# Side-chain replacements in a minibinder against a Culex C-type lectin

Target, a galactose-specific C-type lectin from the Culex pipiens complex (possibly a single domain): MTQTWQNSRESQNANWFKAVEHCHSLGMQLVTIESKAKNDEVATFINTTESYNKYNYWIGGSDLAQKFSFKWLATGKPFEYTNWSANEPNNANNNEDCVHIVHQPQLRQFWTWNDHRCSKELDFLCENIASPVSGDSSEIKFFK

Starting 67-residue minibinder: MKITKEELKMIDSLPPEKSKKLKEIVEKALEQAKDPDDEEDVRVMLYTVVAMSPKNQTLLIKFLQSR

The two are predicted to dock like this:
């Protein structure tokens, strides 16, 4: 059974860990973005379903396990494809370990990634967990 | 910075294997914390993980220990 947040209308800003828990409680996972095509799909989904002021979403990447080594929670695999904003990941103070996707045209950030403090409460993106047999079952949901 | 007595009680409420692993994760993270904001981030992680379902605790602890 697939459920969309359009029907729930629930607002759930959450730190990165709570976002992980929430996606899993729905049988989903924080979004994994391993290709440009996937990044474009996520951007299109957000752009077509969100109001004007929604531009920061947790996704499922983090370097909490080992500093400067970003991995996807869902797969355990290190980042290969990336879409960092200019000058990111900065890591100047080494306390921004969780990844969010942003759309801030005034900063020339068009669906690019920044790292941020994992304790920050943001909107987040869940996706269906892919079936091991079926070819295309990804579905992205917003939680705010 | 050190795990508080109250935080140790939270960790010790978990099954022994999870308790040991989570304690290691939190101790290392607090040792590396440079300021109160870092410390807050670690404590938010601890409080959130302890409150998770057992399955999600296992998943996240495994991720946090991955290299």
């Amino acid at each position: 059974m697939t459920q969309t947040w359009q029907n729930s209308r629930e607002s759930q800003n959450a730190n990165w860990f709570k976002a992980v828990e929430h996606c899993h409680s729905l049988g989903m996972q924080l979004v994994t973005i391993e290709s440009k095509a996937k990044n474009d799909e996520v951007a299109t989904f957000i752009n077509t379903t969100e109001s004007y002021n929604k531009y920061n979403y947790w996704i499922g990447g983090s370097d909490l396990a080992q500093k400067f080594s970003f991995k996807w929670l869902a797969t355990g695999k290190p980042f290969e494809y990336t879409n960092w904003s200019a000058n990111e990941p900065n890591n100047a103070n080494n306390n921004e370990d969780c990844v969010h996707i942003v759309h801030q045209p005034q900063l020339r950030q068009f669906w690019t990634w920044n790292d941020h403090r994992c304790s920050k409460e943001l909107d987040f993106l869940c996706e269906n967990i892919a079936s091991p047999v079926s070819g295309d079952s990804s579905e992205i949901k917003f939680f705010k | 910075m050190k795990i508080t007595k109250e935080e140790l009680k939270m960790i010790d409420s978990l099954p022994p294997e999870k308790s040991k692993k989570l304690k290691e994760i939190v101790e290392k993270a607090l040792e590396q914390a440079k300021d109160p904001d870092d410390e807050e981030d670690v404590r938010v992680m601890l409080y959130t993980v302890v409150a998770m379902s057992p399955k999600n605790q296992t998943l996240l602890i495994k991720f946090l220990q991955s290299r």

The binder initially meets the lectin through helices 3 and 4 and neighboring loops. Helix 3 runs from the target's Arg117 and Ser119 to its Phe17 and Lys18, while helix 4 reaches the target's Glu21, His24, Leu64 and Leu73, among others. All structures and outcomes here are computed, and none is measured.

Each variant is compared with the parent sequence, meaning the best design up to that point. Replacements always refer to the binder.

## Val49Ile

Val49, in helix 3, has no stable contact with the target. Relative to the parent sequence, Val49Ile is predicted to bind better, and it is carried forward. Ile49 makes no stable contact either, so any benefit is presumably indirect. Elsewhere, binder Asp38 gains a salt bridge to target Arg117 and Leu59 meets target Leu73, while Asp37 and Asp41 lose packing against that arginine.

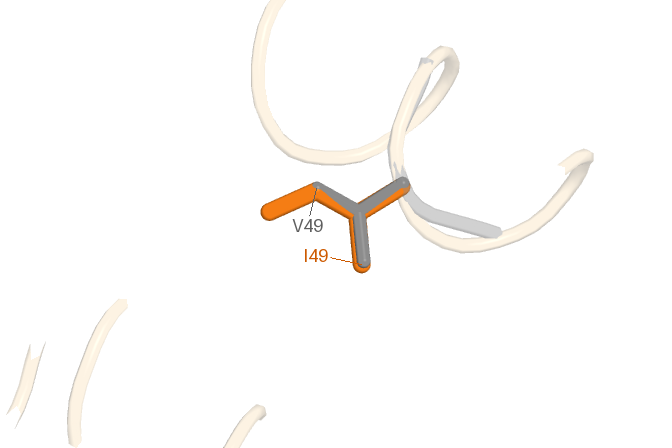
Val49Ile, with no target residue near enough to draw; close-ups show old side chains in gray, new ones in orange and target residues in blue. These views use one predicted model apiece and draw its polar contacts as dashes; the text follows the consensus of the predictions, so the two can differ.

## Asp37Glu/Asn56Asp/Ser66Gly

Asp37 in helix 3 only grazes target Arg117, Asn56 in helix 4 packs against and hydrogen-bonds to target His24, and loop residue Ser66 hydrogen-bonds to target Lys71. With these replacements, the modelled binder outperforms the parent sequence, and all three are retained.

Glu37 lies against Arg117 and forms a salt bridge, plausibly thanks to its longer reach. Asp56 keeps the His24 contacts but brings a like charge near target Glu21, and Gly66 gives up the hydrogen bond. This variant alone cannot apportion the gain.

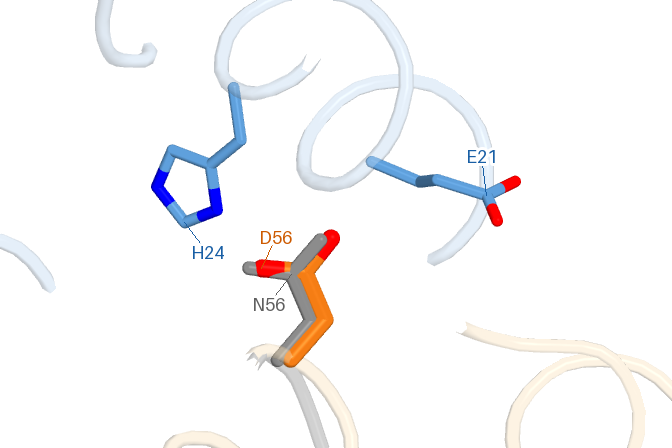
Asn56Asp with target Glu21 and His24.

## Met52Val

Met52, in the loop after helix 3, rests on target Phe17 and Glu21. Predicted binding strength for Met52Val is about level with the parent sequence, so methionine stays. The shorter valine touches only Glu21, but binder Leu60 now reaches Phe17, which may compensate.

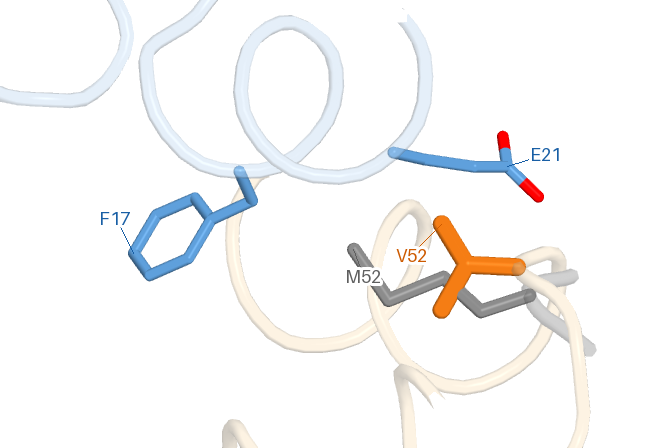
Met52Val with target Phe17 and Glu21.

## Ala29Lys

Ala29, in helix 2, makes no lasting target contact. For Ala29Lys, the computed strength of binding grows, and the variant becomes the parent sequence. Lys29 hydrogen-bonds to the backbone of target Leu64. Its long, amine-tipped side chain probably helps by spanning a gap that alanine cannot.

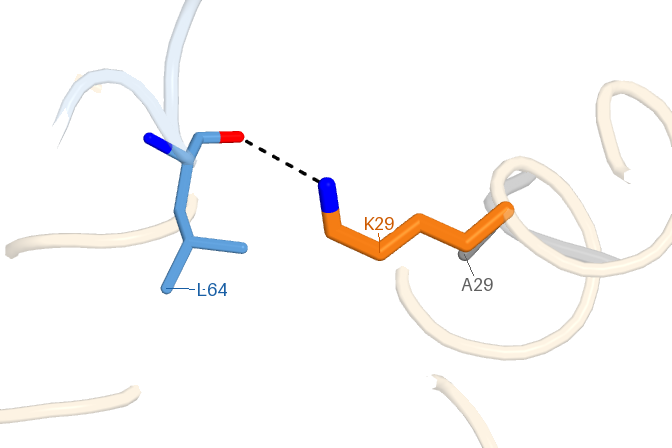
Ala29Lys with target Leu64.

## Asp35Asn

Asp35 sits in the loop before helix 3, without a steady partner on the target. The prediction for Asp35Asn suggests no real effect on affinity, and it is not adopted. Asn35 merely brushes target Asn95 and Arg117, so charge at this peripheral position appears to matter little.

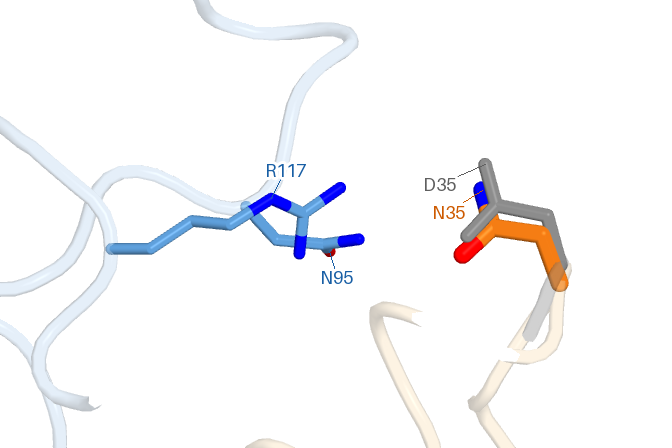
Asp35Asn with target Asn95 and Arg117.

## Lys5Glu/Leu30Ala/Phe63His

Lys5 in helix 1 and Leu30 in helix 2 lack stable target contacts, whereas Phe63 in helix 4 lies against target Ser62, Lys71 and Leu73. This variant is expected to bind about as well as the parent sequence, which stands.

Glu5 and Ala30 remain out of contact. His63 keeps the packing with Lys71 and Leu73 and hydrogen-bonds to Ser62, suggesting that a polar ring can serve on this partly polar surface.

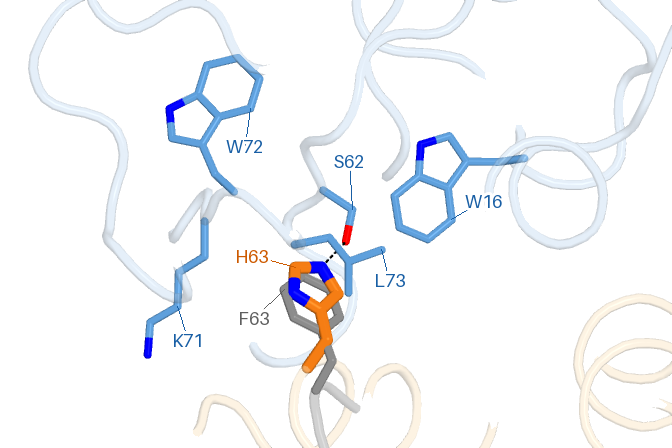
Phe63His with target Trp16, Ser62, Lys71, Trp72 and Leu73.

## Leu64Tyr

The binder's Leu64, in helix 4, packs against the target's own Leu64. With Leu64Tyr in place, the binder underperforms the parent sequence in the prediction, and leucine is kept.

Tyr64 preserves that contact, reaches target Phe17 and hydrogen-bonds to target Glu96. However, binder Val44 and Thr48 lose their interactions with target Asn15. The bulky ring may shift the binder enough to cost more than it adds.

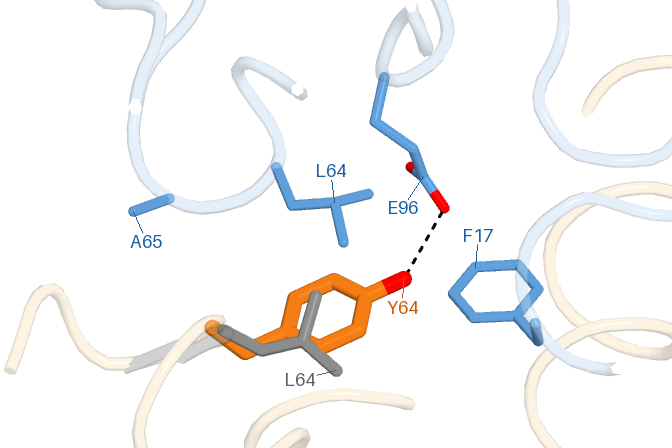
Leu64Tyr with target Phe17, Leu64, Ala65 and Glu96.

## Asp56Asn

Asp56 packs and hydrogen-bonds with target His24, close to the like charge of target Glu21. Modelled binding strength for the reversion Asp56Asn is comparable to that of the parent sequence, and aspartate remains. Asn56 holds the same His24 contacts without the charge. The apparent repulsion therefore seems to cost little, and Asp56 is unlikely to explain the earlier gain.

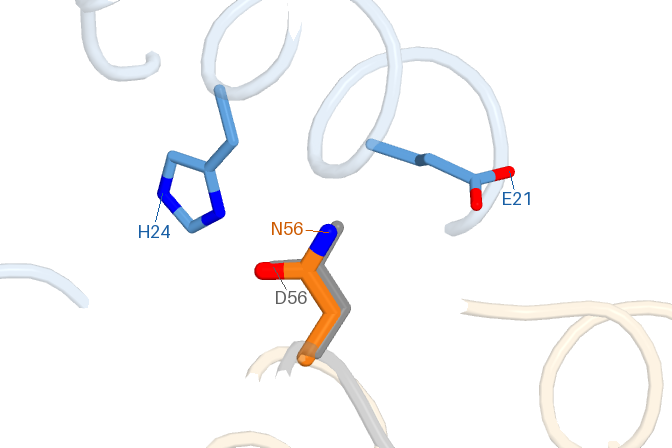
Asp56Asn with target Glu21 and His24.

## Phe63Leu

Phe63 covers target Ser62, Lys71 and Leu73. For Phe63Leu, the predicted strength of binding persists, and the parent sequence is unchanged.

Leu63 settles instead against target Trp16, Leu64 and Ala65. Binder Glu37 gains a salt bridge to target Lys120, while Lys29 loses its hydrogen bond. These exchanges may balance, and an aromatic ring appears dispensable here.

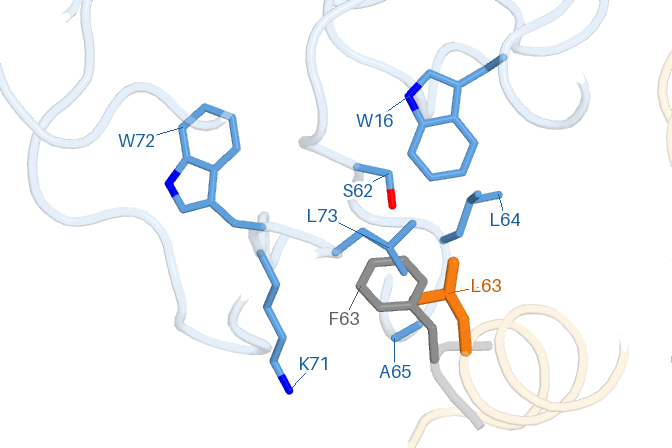
Phe63Leu with target Trp16, Ser62, Leu64, Ala65, Lys71, Trp72 and Leu73.

## Lys29Leu/Leu59Ser/Arg67Ser

Lys29 bonds to the backbone of target Leu64, Leu59 in helix 4 rests on target Leu73, and the terminal Arg67 has no steady contact. The prediction points to a loss of affinity, and the variant is dropped.

Leu29 touches target Leu64 but cannot donate a side-chain hydrogen bond, and neither serine engages the target. The missing bond and the lost hydrophobic contact at position 59 are both plausible causes.

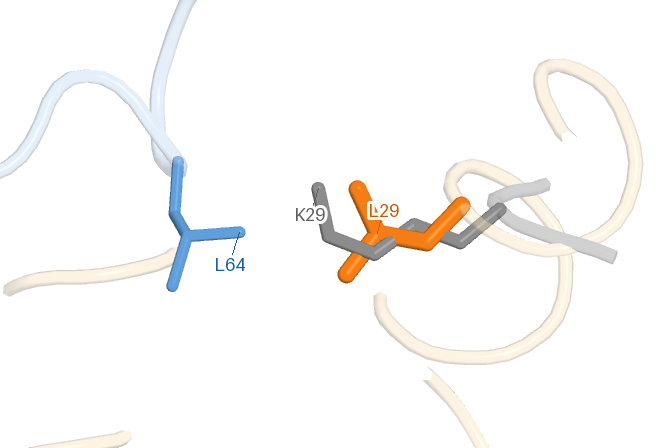
Lys29Leu with target Leu64.

## Lys29Met/Val44Pro/Phe63Met

Lys29 supplies the bond to target Leu64, Val44 in helix 3 lies on target Asn15 and Ser119, and Phe63 meets target Ser62, Lys71 and Leu73. Relative to the parent sequence, this variant is predicted to bind far worse and is discarded.

Met29 loses contact, Pro44 scarcely reaches its partners, and Met63 moves to target Trp16, Leu64 and Ala65, as leucine does. Proline lacks the backbone amide hydrogen that a helix needs, making it a likely contributor, although its effect is not isolated.

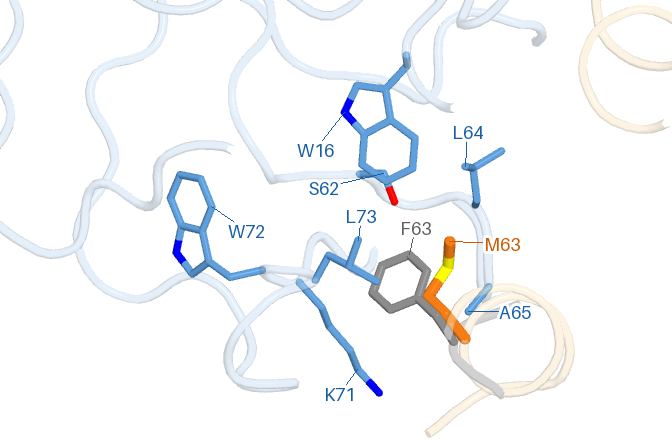
Phe63Met with target Trp16, Ser62, Leu64, Ala65, Lys71, Trp72 and Leu73.

## Asp41Glu

Asp41, in helix 3, packs and forms a salt bridge with target Arg117 and hydrogen-bonds to target Ser119. With Asp41Glu, the modelled binder roughly matches the parent sequence, which is retained.

Glu41 touches both residues and adds hydrogen bonds to the backbone of target Cys118 and Ser119. The salt bridge disappears, as do the Val44 and Thr48 contacts with target Asn15, so gains and losses probably cancel.

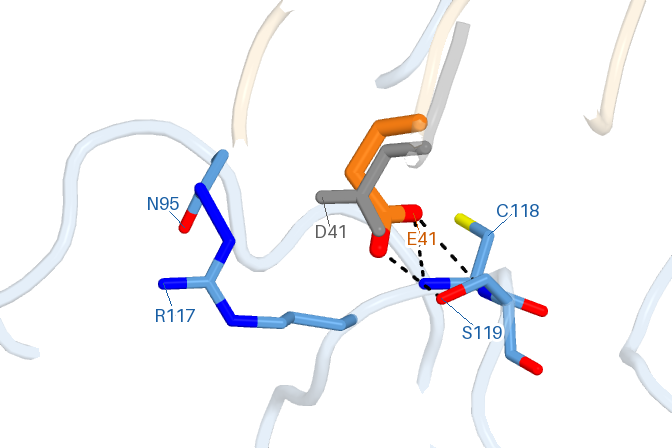
Asp41Glu with target Asn95, Arg117, Cys118 and Ser119.

## Leu60Glu

Leu60, in helix 4, contacts target Leu73. Predicted binding strength for Leu60Glu is far lower than for the parent sequence, and the replacement is rejected. No reliable bound arrangement emerges, so new contacts cannot be assigned. The likely problem is the cost of burying a carboxylate among target Trp16, Phe17, Leu64 and Leu73.

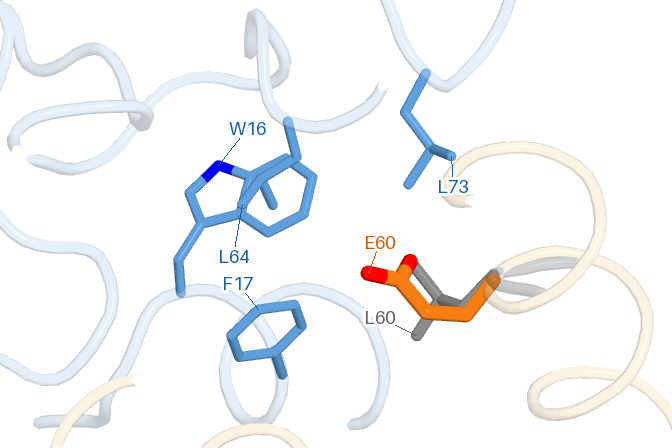
Leu60Glu overlaid on the parent's pose, with target Trp16, Phe17, Leu64 and Leu73.

## Asp41Arg/Thr48Leu/Gly66Lys

Asp41 engages target Arg117 and Ser119, and Gly66 skims target Ala65 and Lys71. Thr48, in helix 3, hydrogen-bonds to target Asn15 and packs against target Phe17 and Lys18. For this variant, the computed strength of binding shrinks sharply, and it is not kept.

Arg41 turns to a salt bridge with target Asp97, near the like charge of target Lys67, and binder Glu37 loses its bridge to Arg117. Leu48 packs against target Asn15, Phe17 and Ser119 without the hydrogen bond, while Lys66 hardly engages. Disruption of the acidic cluster around Arg117 is a reasonable explanation, but the other replacements may contribute.

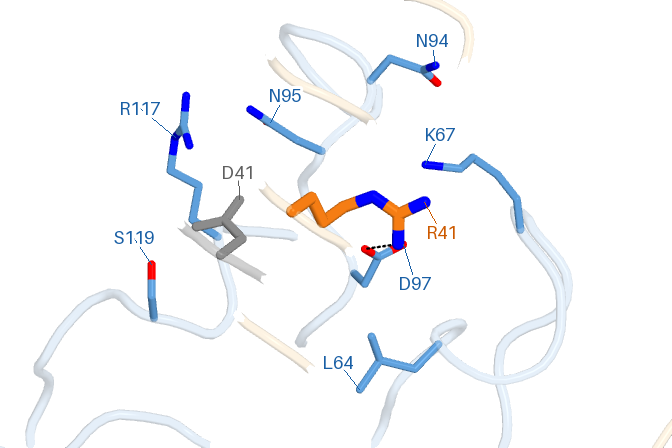
Asp41Arg with target Leu64, Lys67, Asn94, Asn95, Asp97, Arg117 and Ser119.

## Val44Ile

Val44 sits against target Asn15 and Ser119. The prediction indicates little change in affinity for Val44Ile, so valine stays. Ile44 retains only the Ser119 contact; the extra carbon seems to be tolerated without offering an advantage.

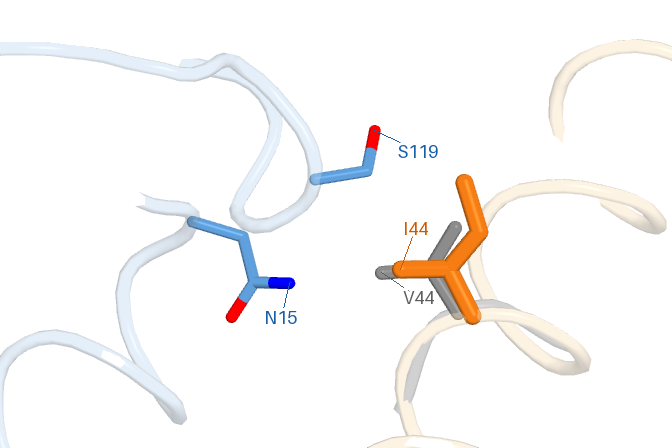
Val44Ile with target Asn15 and Ser119.

## Lys29Asp/Leu60Gly/Leu64Ala

Binder Lys29 and Leu64 both contact target Leu64, and binder Leu60 contacts target Leu73. The variant is expected to bind far worse than the parent sequence and is set aside.

Its position on the target cannot be modelled with confidence. The replacements remove a hydrogen-bond donor, strip away hydrophobic bulk and put a flexible glycine into helix 4, any of which could contribute.

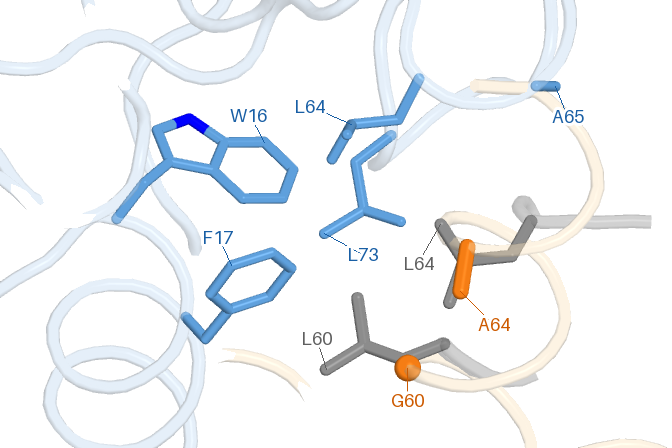
Leu60Gly and Leu64Ala overlaid on the parent's pose, with target Trp16, Phe17, Leu64, Ala65 and Leu73.

## Gly66Ser

Gly66 makes only glancing contact with target Ala65 and Lys71. With the reversion Gly66Ser, the binder is predicted to roughly match the parent sequence, and glycine remains. Ser66 restores the hydrogen bond to Lys71, apparently to little effect. As the reversion at position 56 is also neutral, Glu37 is the likeliest source of the Asp37Glu/Asn56Asp/Ser66Gly gain, though it is never tested alone.

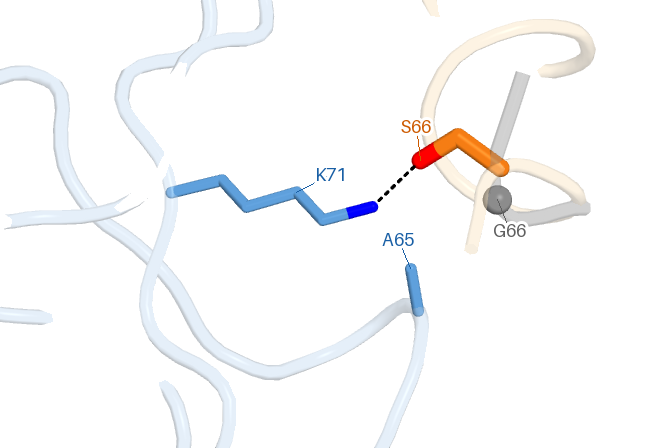
Gly66Ser with target Ala65 and Lys71.

## Leu59Phe

Leu59 leans on target Leu73. Computed binding strength for Leu59Phe is about level with the parent sequence, so it is not adopted. Phe59 keeps Leu73 and extends to target His24, while binder Leu60 picks up target Val20. There seems to be room for a ring, but little reward for it.

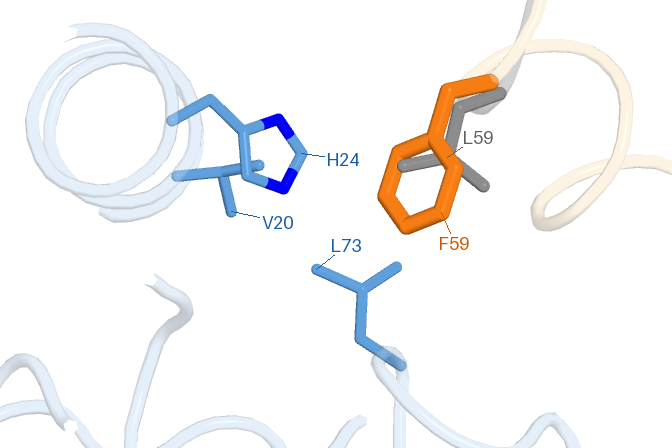
Leu59Phe with target Val20, His24 and Leu73.

## Arg67Tyr

Arg67 ends the chain with no consistent target contact in the parent sequence. For Arg67Tyr, predicted binding strength holds about steady, and arginine is kept. Tyr67 finds no stable partner either, as might be expected of a mobile terminus.

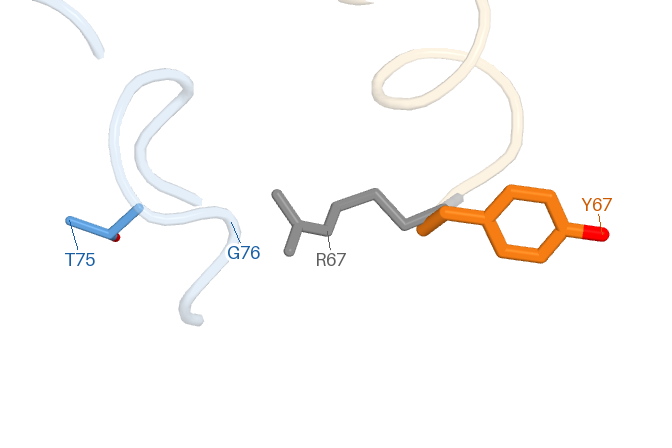
Arg67Tyr with target Thr75 and Gly76.

## Final design and the preferences of the site

The best design carries Ala29Lys/Asp37Glu/Val49Ile/Asn56Asp/Ser66Gly. It is predicted to bind far better than the starting design, with a confidently modelled interface.

Final sequence: MKITKEELKMIDSLPPEKSKKLKEIVEKKLEQAKDPEDEEDVRVMLYTIVAMSPKDQTLLIKFLQGR

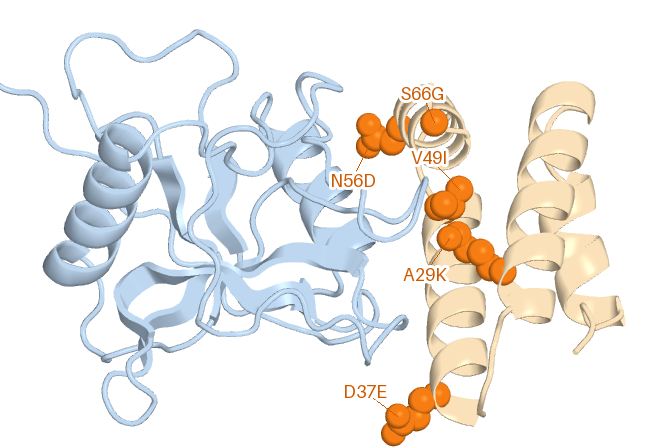
The final complex, with the target in pale blue, the binder in pale orange and side chains that differ from the start as orange spheres.

The predictions favor a hydrophobic center with polar anchors around it. Binder Met45, Thr48 and Met52 cover target Phe17, while Leu59, Leu60, Phe63 and Leu64 meet the patch around target Leu64 and Leu73. Leucine is the preferred residue among those tried at positions 60 and 64, whereas 59 accepts leucine or phenylalanine and 63 accepts phenylalanine, leucine or, apparently, histidine.

At the edges, the predictions favor acidic side chains at binder positions 37, 38 and 41 facing target Arg117, and a lysine at 29 that reaches the backbone of target Leu64. Aspartate or asparagine at 56 suits target His24, and valine or isoleucine fits at 44. Isoleucine is favored at 49 despite its lack of direct contact, while 35, 66 and 67 appear permissive.

The clearest things to avoid are a negative charge at binder position 60 and a bulky tyrosine at 64. Evidence from combined replacements also argues against proline at 44, arginine at 41 and shrinking the leucines of helix 4. Additional contacts do not by themselves improve predicted binding, particularly when existing ones are lost in exchange.